The target is an HD domain from Syntrophomonas.

Target sequence: MGSVLYYLRLIRDYDYDTYLHCNRVAEFAYYIGQEIALSSKELDQLLNVARLHDLGKVKIDKKILHKPGKLDKEEWNEICKHSLYGVEMLSNEEELRQVIEAVYSHHEHFNGQGYPRGLRGESINIYARVISIADAFDAMTTNRIYRNSSLTPRQAVQEIMKCSGTQFDPNITKVLTRIDPGVLSFIKQLK

Starting binder sequence: MTLEEFLKKVGIEDEEDIEEAINFFKDPIAHNFRGGAPSALMTLIQKKVGPLTKEQKELFVEVMSEEADEFPQYFPNKEDIEKLKEQ

Folding the sequences together gives this model.
Amino acid sequence: MGSVLYYLRLIRDYDYDTYLHCNRVAEFAYYIGQEIALSSKELDQLLNVARLHDLGKVKIDKKILHKPGKLDKEEWNEICKHSLYGVEMLSNEEELRQVIEAVYSHHEHFNGQGYPRGLRGESINIYARVISIADAFDAMTTNRIYRNSSLTPRQAVQEIMKCSGTQFDPNITKVLTRIDPGVLSFIKQLK
Amino acid sequence: MTLEEFLKKVGIEDEEDIEEAINFFKDPIAHNFRGGAPSALMTLIQKKVGPLTKEQKELFVEVMSEEADEFPQYFPNKEDIEKLKEQ
Repeated sequence: MGSVLYYLRLIRDYDYDTYLHCNRVAEFAYYIGQEIALSSKELDQLLNVARLHDLGKVKIDKKILHKPGKLDKEEWNEICKHSLYGVEMLSNEEELRQVIEAVYSHHEHFNGQGYPRGLRGESINIYARVISIADAFDAMTTNRIYRNSSLTPRQAVQEIMKCSGTQFDPNITKVLTRIDPGVLSFIKQLK
Repeated sequence: MTLEEFLKKVGIEDEEDIEEAINFFKDPIAHNFRGGAPSALMTLIQKKVGPLTKEQKELFVEVMSEEADEFPQYFPNKEDIEKLKEQ
């Protein structure tokens, strides 16, 4: 409990937009977790994963993090290390051991084309598979400093469904088709 | 042809709208949805100018394929770009 709050404060103080992003991801991930019938213990773990999944960004230069336009290969590789930096920051937190694997893997793709290890299918931690969907949804539906328009929640779900079986676990994405559009809009508006 | 030139050709001339479209696709935050970024970008374009013609979709695919050749780190599966012709 206390250590999670410490790391959340580090994220908030580093970049408030990242802090808000993690909170939105946690809300949507929790809803998905309920729809796939995760236990209350698993839902608690999922919330901690979502809240901390981007912790490693605190080690990344904000000029790279907020750069408009394309990153060169070196800058791209640095951004991709946020999952590793998050693991390193959490490495001495024995009570967060269950969270560490998911933080490391939350950019793996179900078809094996993700990073950092190229894990495939159900070899990817279940919390990482849920977080990846919520992460993509937030990326598509939330305005950014450089972006005044975004996809609607319905459009974002449609795009996620097109990547079912490639980027995303198809057994998890299918629950999105059951979500009432009004609920999607409500979830998007949470801060 | 560059993405910017394509956007202007299909009727997106506002510099803020062009910058927005480029940043949506190339922004580090968009790396969270790399597998579907070209499709999401085409959806955004069509939201602003209406449905693209078959010829315009083919041109968009050529533009995205050139982007993928130049910046492969953004495109984990180039085959999905070709499928956009059918959307």

No binder here has been made or tested, so all structures and binding effects are computed predictions.

## Positions 28 and 67

Would mutating proline 28 to valine and glutamate 67 to tyrosine leave the binder holding the target any differently?

Prediction: Yes, more strongly. The binder shifts, and position 28 leaves target Leu71 for Ala139 and Met140, nonpolar partners that suit valine. Binder Tyr67 only grazes target Lys70, where glutamate formed a salt bridge. Neither mutation can be credited alone, and both carry forward in the best design so far, the basis for each new mutant.

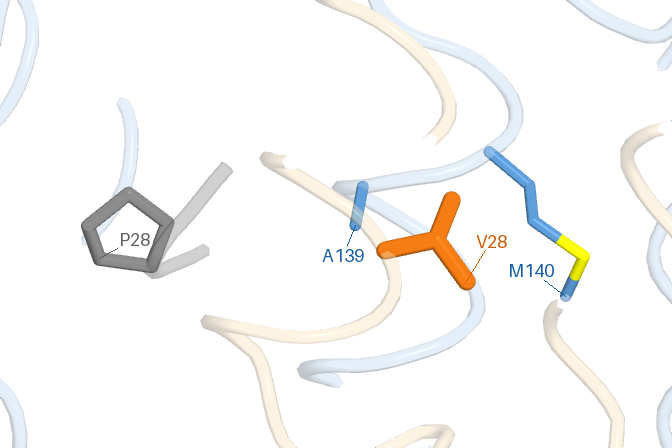
Proline 28 (gray, old binder overlaid on the new pose) to valine (orange), beside target Ala139 and Met140 (blue). The close-ups each come from a single predicted structure, whose polar contacts are dashed; the text goes by what most predictions agree on, which may be fewer bonds.

## Positions 19 and 32

Is mutating glutamate 19 to methionine and asparagine 32 to aspartate expected to increase affinity?

Prediction: No; essentially no change is expected. Either residue at 19 rests against target Pro68. Binder Asp32 loses asparagine's hydrogen bonds to target His106 and His107, but still touches His107 and bonds to Gln167 through its backbone. Neither mutation is kept.

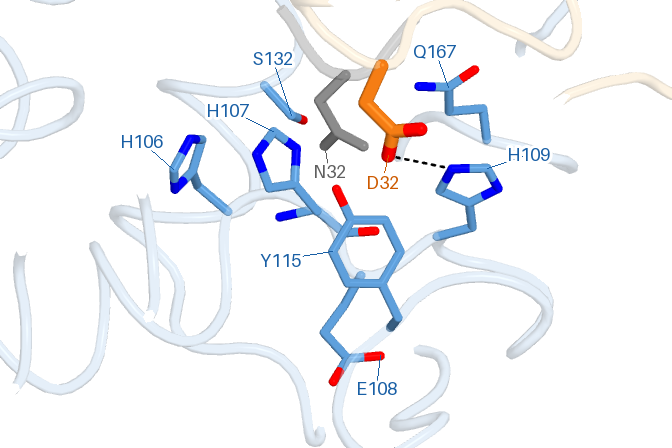
Asparagine 32 to aspartate, near target His106, His107 and Gln167.

## Position 24

Say we change phenylalanine 24 to lysine. Gain, loss, or no real change in binding?

Prediction: A large loss. The ring lies against target Met140, Ser150 and Leu151, whereas lysine retains only Ser150. New hydrogen bonds to the backbone of target Ala139 and Thr142 apparently cannot replace the hydrophobic packing, so phenylalanine stays.

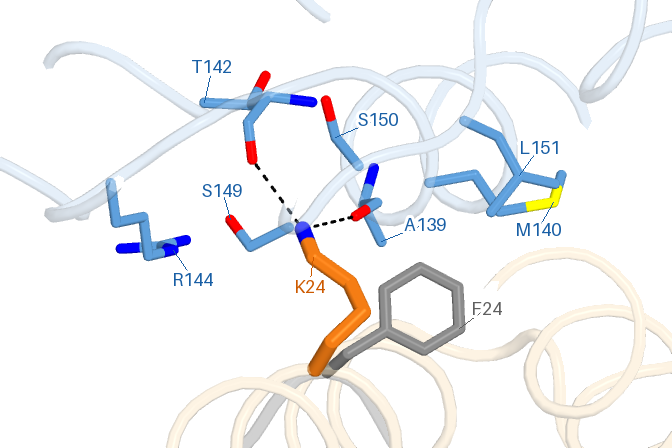
Phenylalanine 24 to lysine, among target Ala139, Met140, Thr142, Ser150 and Leu151.

## Position 31

If we adopt histidine 31 to serine, is it worth keeping?

Prediction: Not especially; binding barely changes. Histidine hydrogen-bonds to target His21, Lys57 and Asp135, while the shorter serine merely touches Asp135. Those bonds may do little more than repay the cost of displacing water. Histidine remains.

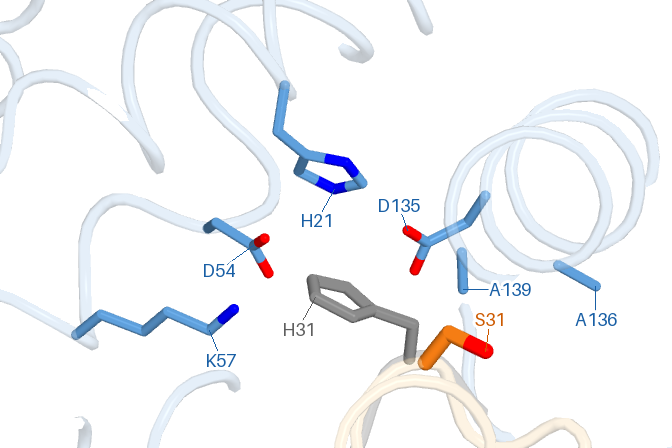
Histidine 31 to serine, near target His21, Lys57 and Asp135.

## Position 73

Would glutamine 73 to tryptophan make the mutant bind differently from the best design so far?

Prediction: Yes, more strongly. Glutamine only brushes target Tyr115. Tryptophan lies against target Asp72, Lys73 and Trp76, with hydrogen bonds to Trp76 and the Leu71 backbone. Binder Phe71 and Tyr74 also gain contacts, although His31 loses two hydrogen bonds. The broad indole ring probably anchors this binder loop, and it carries forward.

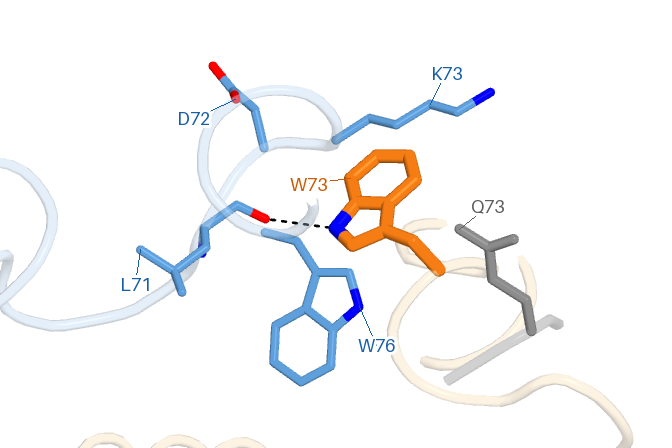
Glutamine 73 to tryptophan, old binder overlaid, with target Leu71, Asp72, Lys73 and Trp76.

## Position 33

Should we expect phenylalanine 33 to histidine to raise affinity?

Prediction: No; it stays about level. Phenylalanine occupies a largely hydrophobic site including target Ala136, Met140, Cys163 and Phe168. The more polar histidine instead meets target His109 and Tyr115, which may compensate. Phenylalanine is retained.

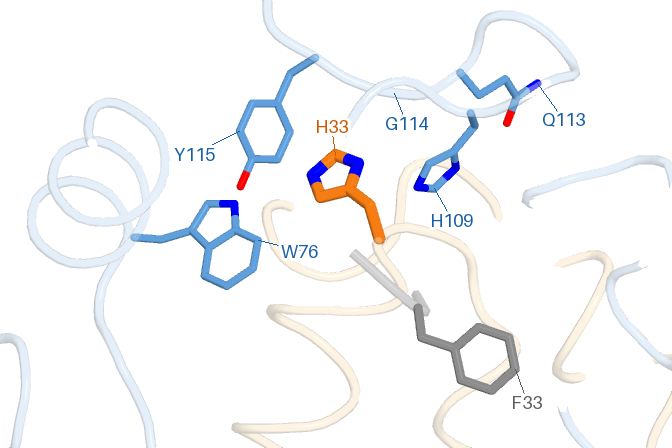
Phenylalanine 33 to histidine, old binder overlaid, near target His109 and Tyr115.

## Position 44

Suppose we change leucine 44 to tyrosine. Gain, loss, or no real change?

Prediction: No real change. Both side chains contact target Ser149, Ser150 and Leu151, and tyrosine adds a hydrogen bond to Ser149. Binder Asn23 gains contacts while Asp27 loses its salt bridge to target Arg144, so the effects may cancel. Leucine stays.

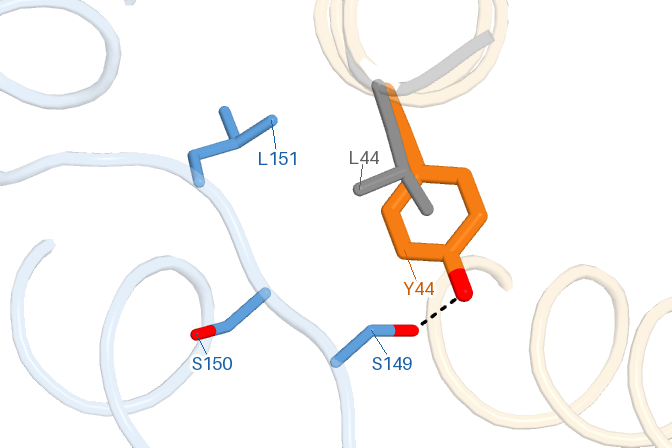
Leucine 44 to tyrosine, beside target Ser149, Ser150 and Leu151.

## Position 24 again

Would phenylalanine 24 to tyrosine be worth keeping for binding?

Prediction: Not especially; binding hardly moves. Tyrosine adds a hydrogen bond to the target's Met140 backbone but gives up contact with Arg144 and Leu151. This looks like an even trade, and it is not adopted.

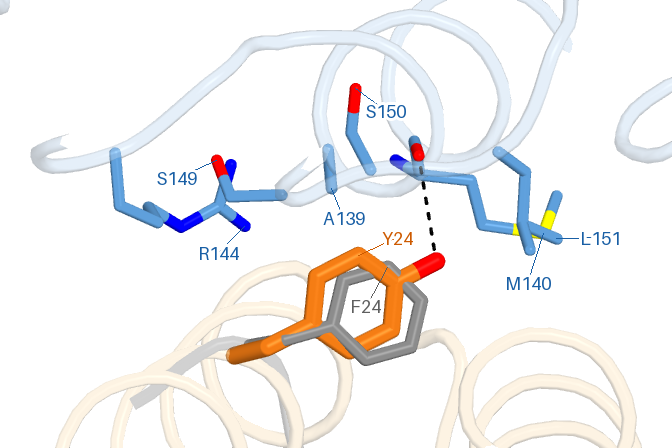
Phenylalanine 24 to tyrosine, near target Met140, Arg144, Ser150 and Leu151.

## Positions 44 and 73

Would leucine 44 to glutamine with tryptophan 73 to lysine alter binding?

Prediction: Yes, it becomes far weaker. Binder Gln44 still reaches target Ser149 and Leu151, but binder Lys73 loses all of tryptophan's contacts, and its neighbors Phe71 and Tyr74 loosen too. Given the earlier gain from tryptophan alone, its removal is the likelier cause, though glutamine may contribute. Both mutations are dropped.

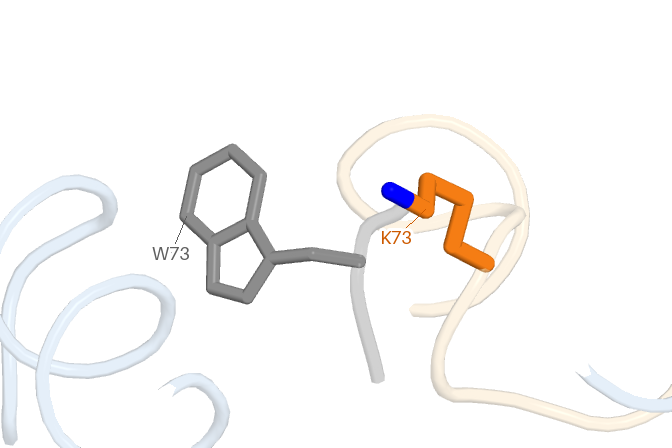
Tryptophan 73 to lysine, old binder overlaid, with no target residue near enough to draw.

## Positions 14 and 44

Is aspartate 14 to glutamate, paired with leucine 44 to phenylalanine, expected to increase affinity?

Prediction: No; it remains much the same. Position 14 loses its salt bridge to target Arg147, and binder Phe44 touches target Ser149 and Leu151 but not Ser150. New hydrogen bonds from binder Glu20 to the target backbone may offset this. Neither mutation carries forward.

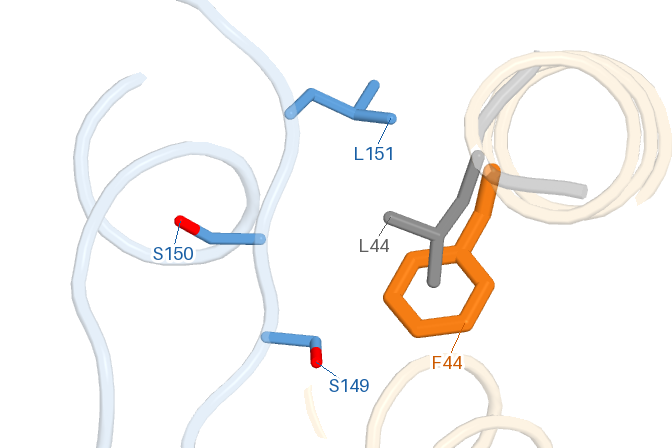
Leucine 44 to phenylalanine, beside target Ser149, Ser150 and Leu151.

## Position 23

Say we engineer asparagine 23 to isoleucine. Gain, loss, or no real change?

Prediction: No real change. Isoleucine's side chain cannot make asparagine's hydrogen bond to the target's Gly69 backbone, and instead leans on Pro68 and Arg144. Packing seems to substitute for the polar contact. Asparagine remains.

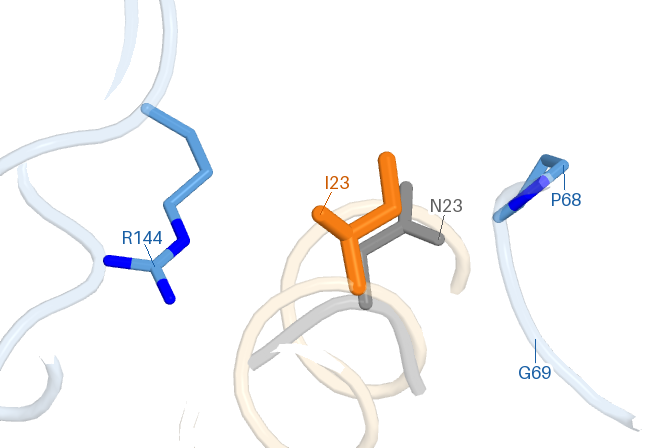
Asparagine 23 to isoleucine, near target Pro68, Gly69 and Arg144.

## Positions 39 and 87

If we adopt serine 39 to leucine and glutamine 87 to arginine, are they worth keeping?

Prediction: No, binding declines. Serine hydrogen-bonds to target Glu159 and Lys162, charged residues that leucine only skims. Position 87 loses just a faint contact with target Lys162. The missing hydroxyl is the more plausible cause, but this mutant does not isolate it.

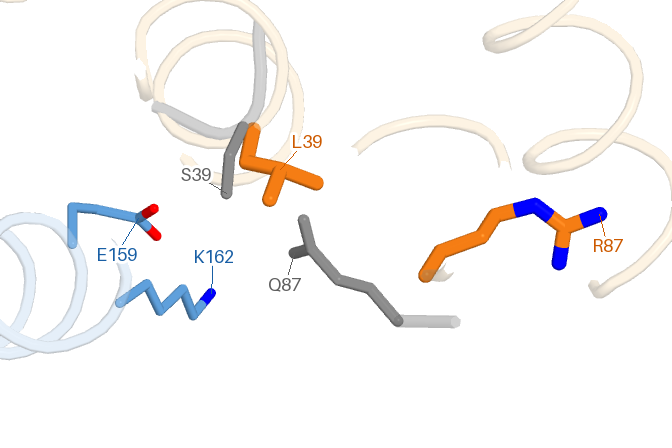
Serine 39 to leucine and glutamine 87 to arginine, with target Glu159 and Lys162.

## Positions 29 and 32

Would a mutant with isoleucine 29 to asparagine and asparagine 32 to leucine bind any differently?

Prediction: Yes, far more weakly. Position 29 nearly loses touch with target Trp76. Position 32 abandons hydrogen bonds to target His107 and Gln167 for contact with Met140 and Phe168, possibly disturbing binder Phe33, which loses target Ala136. Either mutation could be responsible, and both are discarded.

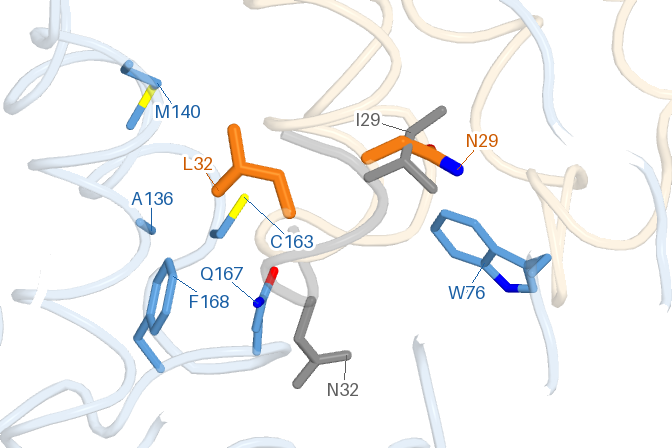
Isoleucine 29 to asparagine and asparagine 32 to leucine, old binder overlaid, near target Trp76, Met140 and Phe168.

## Positions 43 and 71

Are threonine 43 to tyrosine and phenylalanine 71 to histidine expected to raise affinity?

Prediction: No; a large decrease is expected. Binder Tyr43 still meets target Leu151 and Gln155 but lacks threonine's hydrogen bond to Glu159. Binder His71 loses phenylalanine's packing against target Lys70. Two separate patches seem to suffer, in unknown proportions, and neither mutation is kept.

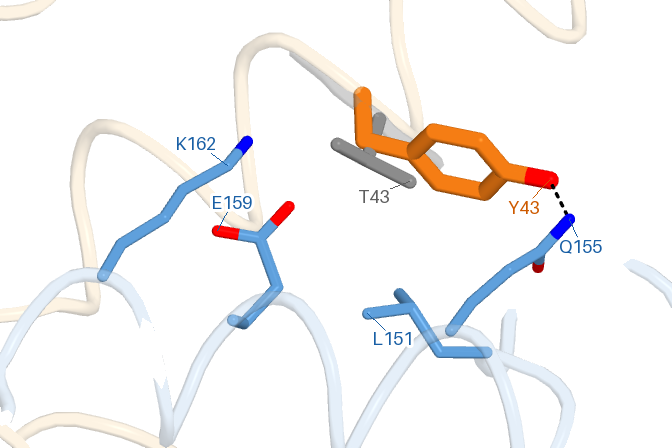
Threonine 43 to tyrosine, near target Leu151, Gln155 and Glu159.

## Position 24 revisited

Suppose we change phenylalanine 24 to tryptophan. Gain, loss, or no real change?

Prediction: Gain. Tryptophan gives up target Arg144 but keeps Met140, Ser150 and Leu151, and hydrogen-bonds to the Met140 backbone. Lysine and tyrosine also form backbone bonds, yet both lose Leu151, so the advantage probably lies in combining a bond with hydrophobic packing. Tryptophan carries forward.

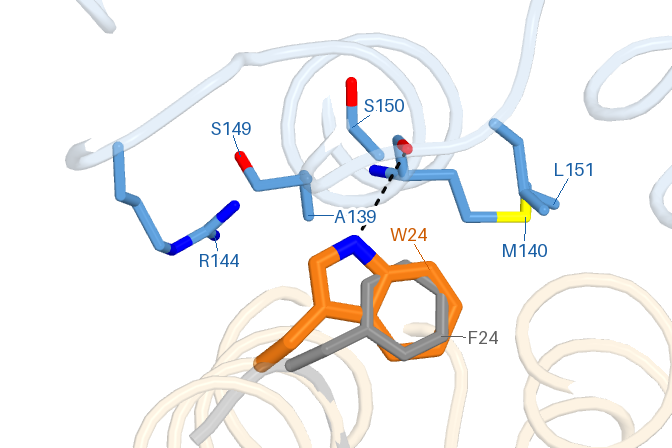
Phenylalanine 24 to tryptophan, among target Met140, Ser150 and Leu151.

## Position 44 revisited

With binder Trp24 in place, would leucine 44 to tyrosine be worth keeping?

Prediction: Not especially; binding barely changes. Tyrosine keeps target Ser150 and exchanges Leu151 for Ser149. This target loop appears to offer no extra reward for a ring here, so leucine stays.

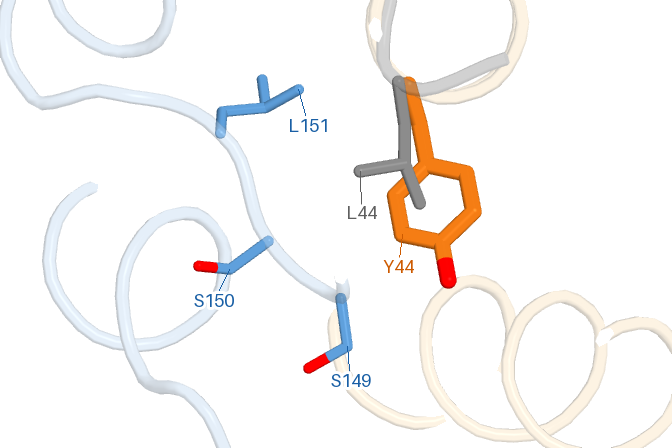
Leucine 44 to tyrosine, alongside target Ser149, Ser150 and Leu151.

## Position 28

Would valine 28 to leucine make the mutant bind differently from the best design so far?

Prediction: No, essentially no differently. Both residues sit against target Ala139 and Met140, suggesting that valine already covers this nonpolar patch adequately. Valine is retained.

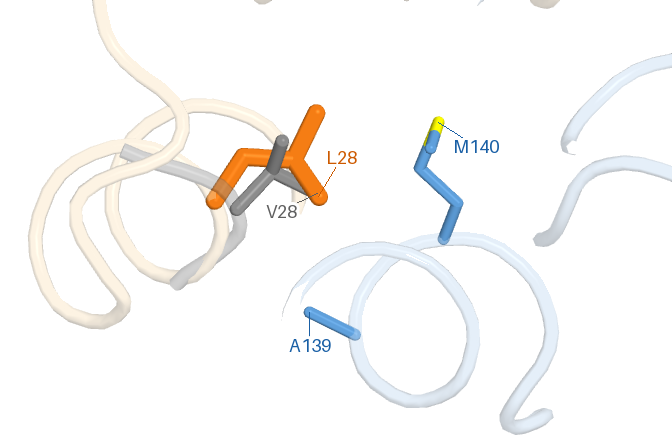
Valine 28 to leucine, beside target Ala139 and Met140.

## What the target wants

The best design overall carries Val28, Tyr67, Trp73 and Trp24. It is predicted to bind far better than the starting binder, with a confidently modelled interface.

Final binder sequence: MTLEEFLKKVGIEDEEDIEEAINWFKDVIAHNFRGGAPSALMTLIQKKVGPLTKEQKELFVEVMSEYADEFPWYFPNKEDIEKLKEQ

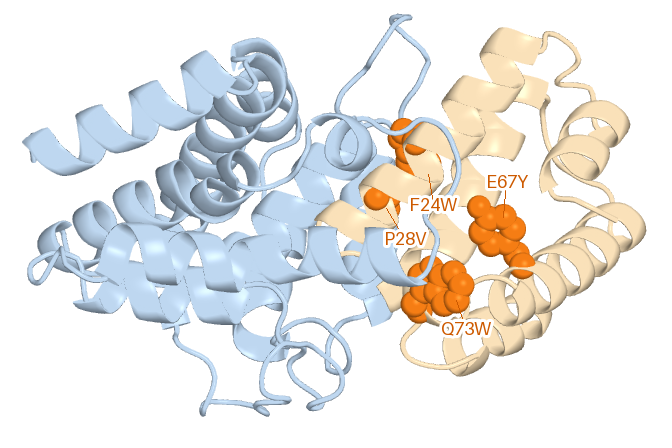
The final complex, with the target pale blue, the binder pale orange and the mutated side chains as orange spheres.

The predictions favor tryptophan at two binder positions: 24, against target Met140 and Leu151, and 73, against the target stretch from Leu71 to Trp76. Each combines broad packing with a hydrogen bond to the target backbone. They also favor binder Val28 and Tyr67 as a pair, with leucine an equivalent nonpolar choice at 28.

Less directly, the double mutants support keeping small hydroxyl side chains at binder positions 39 and 43, facing target Glu159, along with hydrophobic residues at binder positions 29 and 71 and asparagine or aspartate at 32. Binder positions 23, 31, 33 and 44 tolerate some substitution without predicted gain. The predictions argue against lysine in place of either tryptophan, and caution against replacing the small polar residues at 32, 39 and 43 with bulkier, more hydrophobic ones.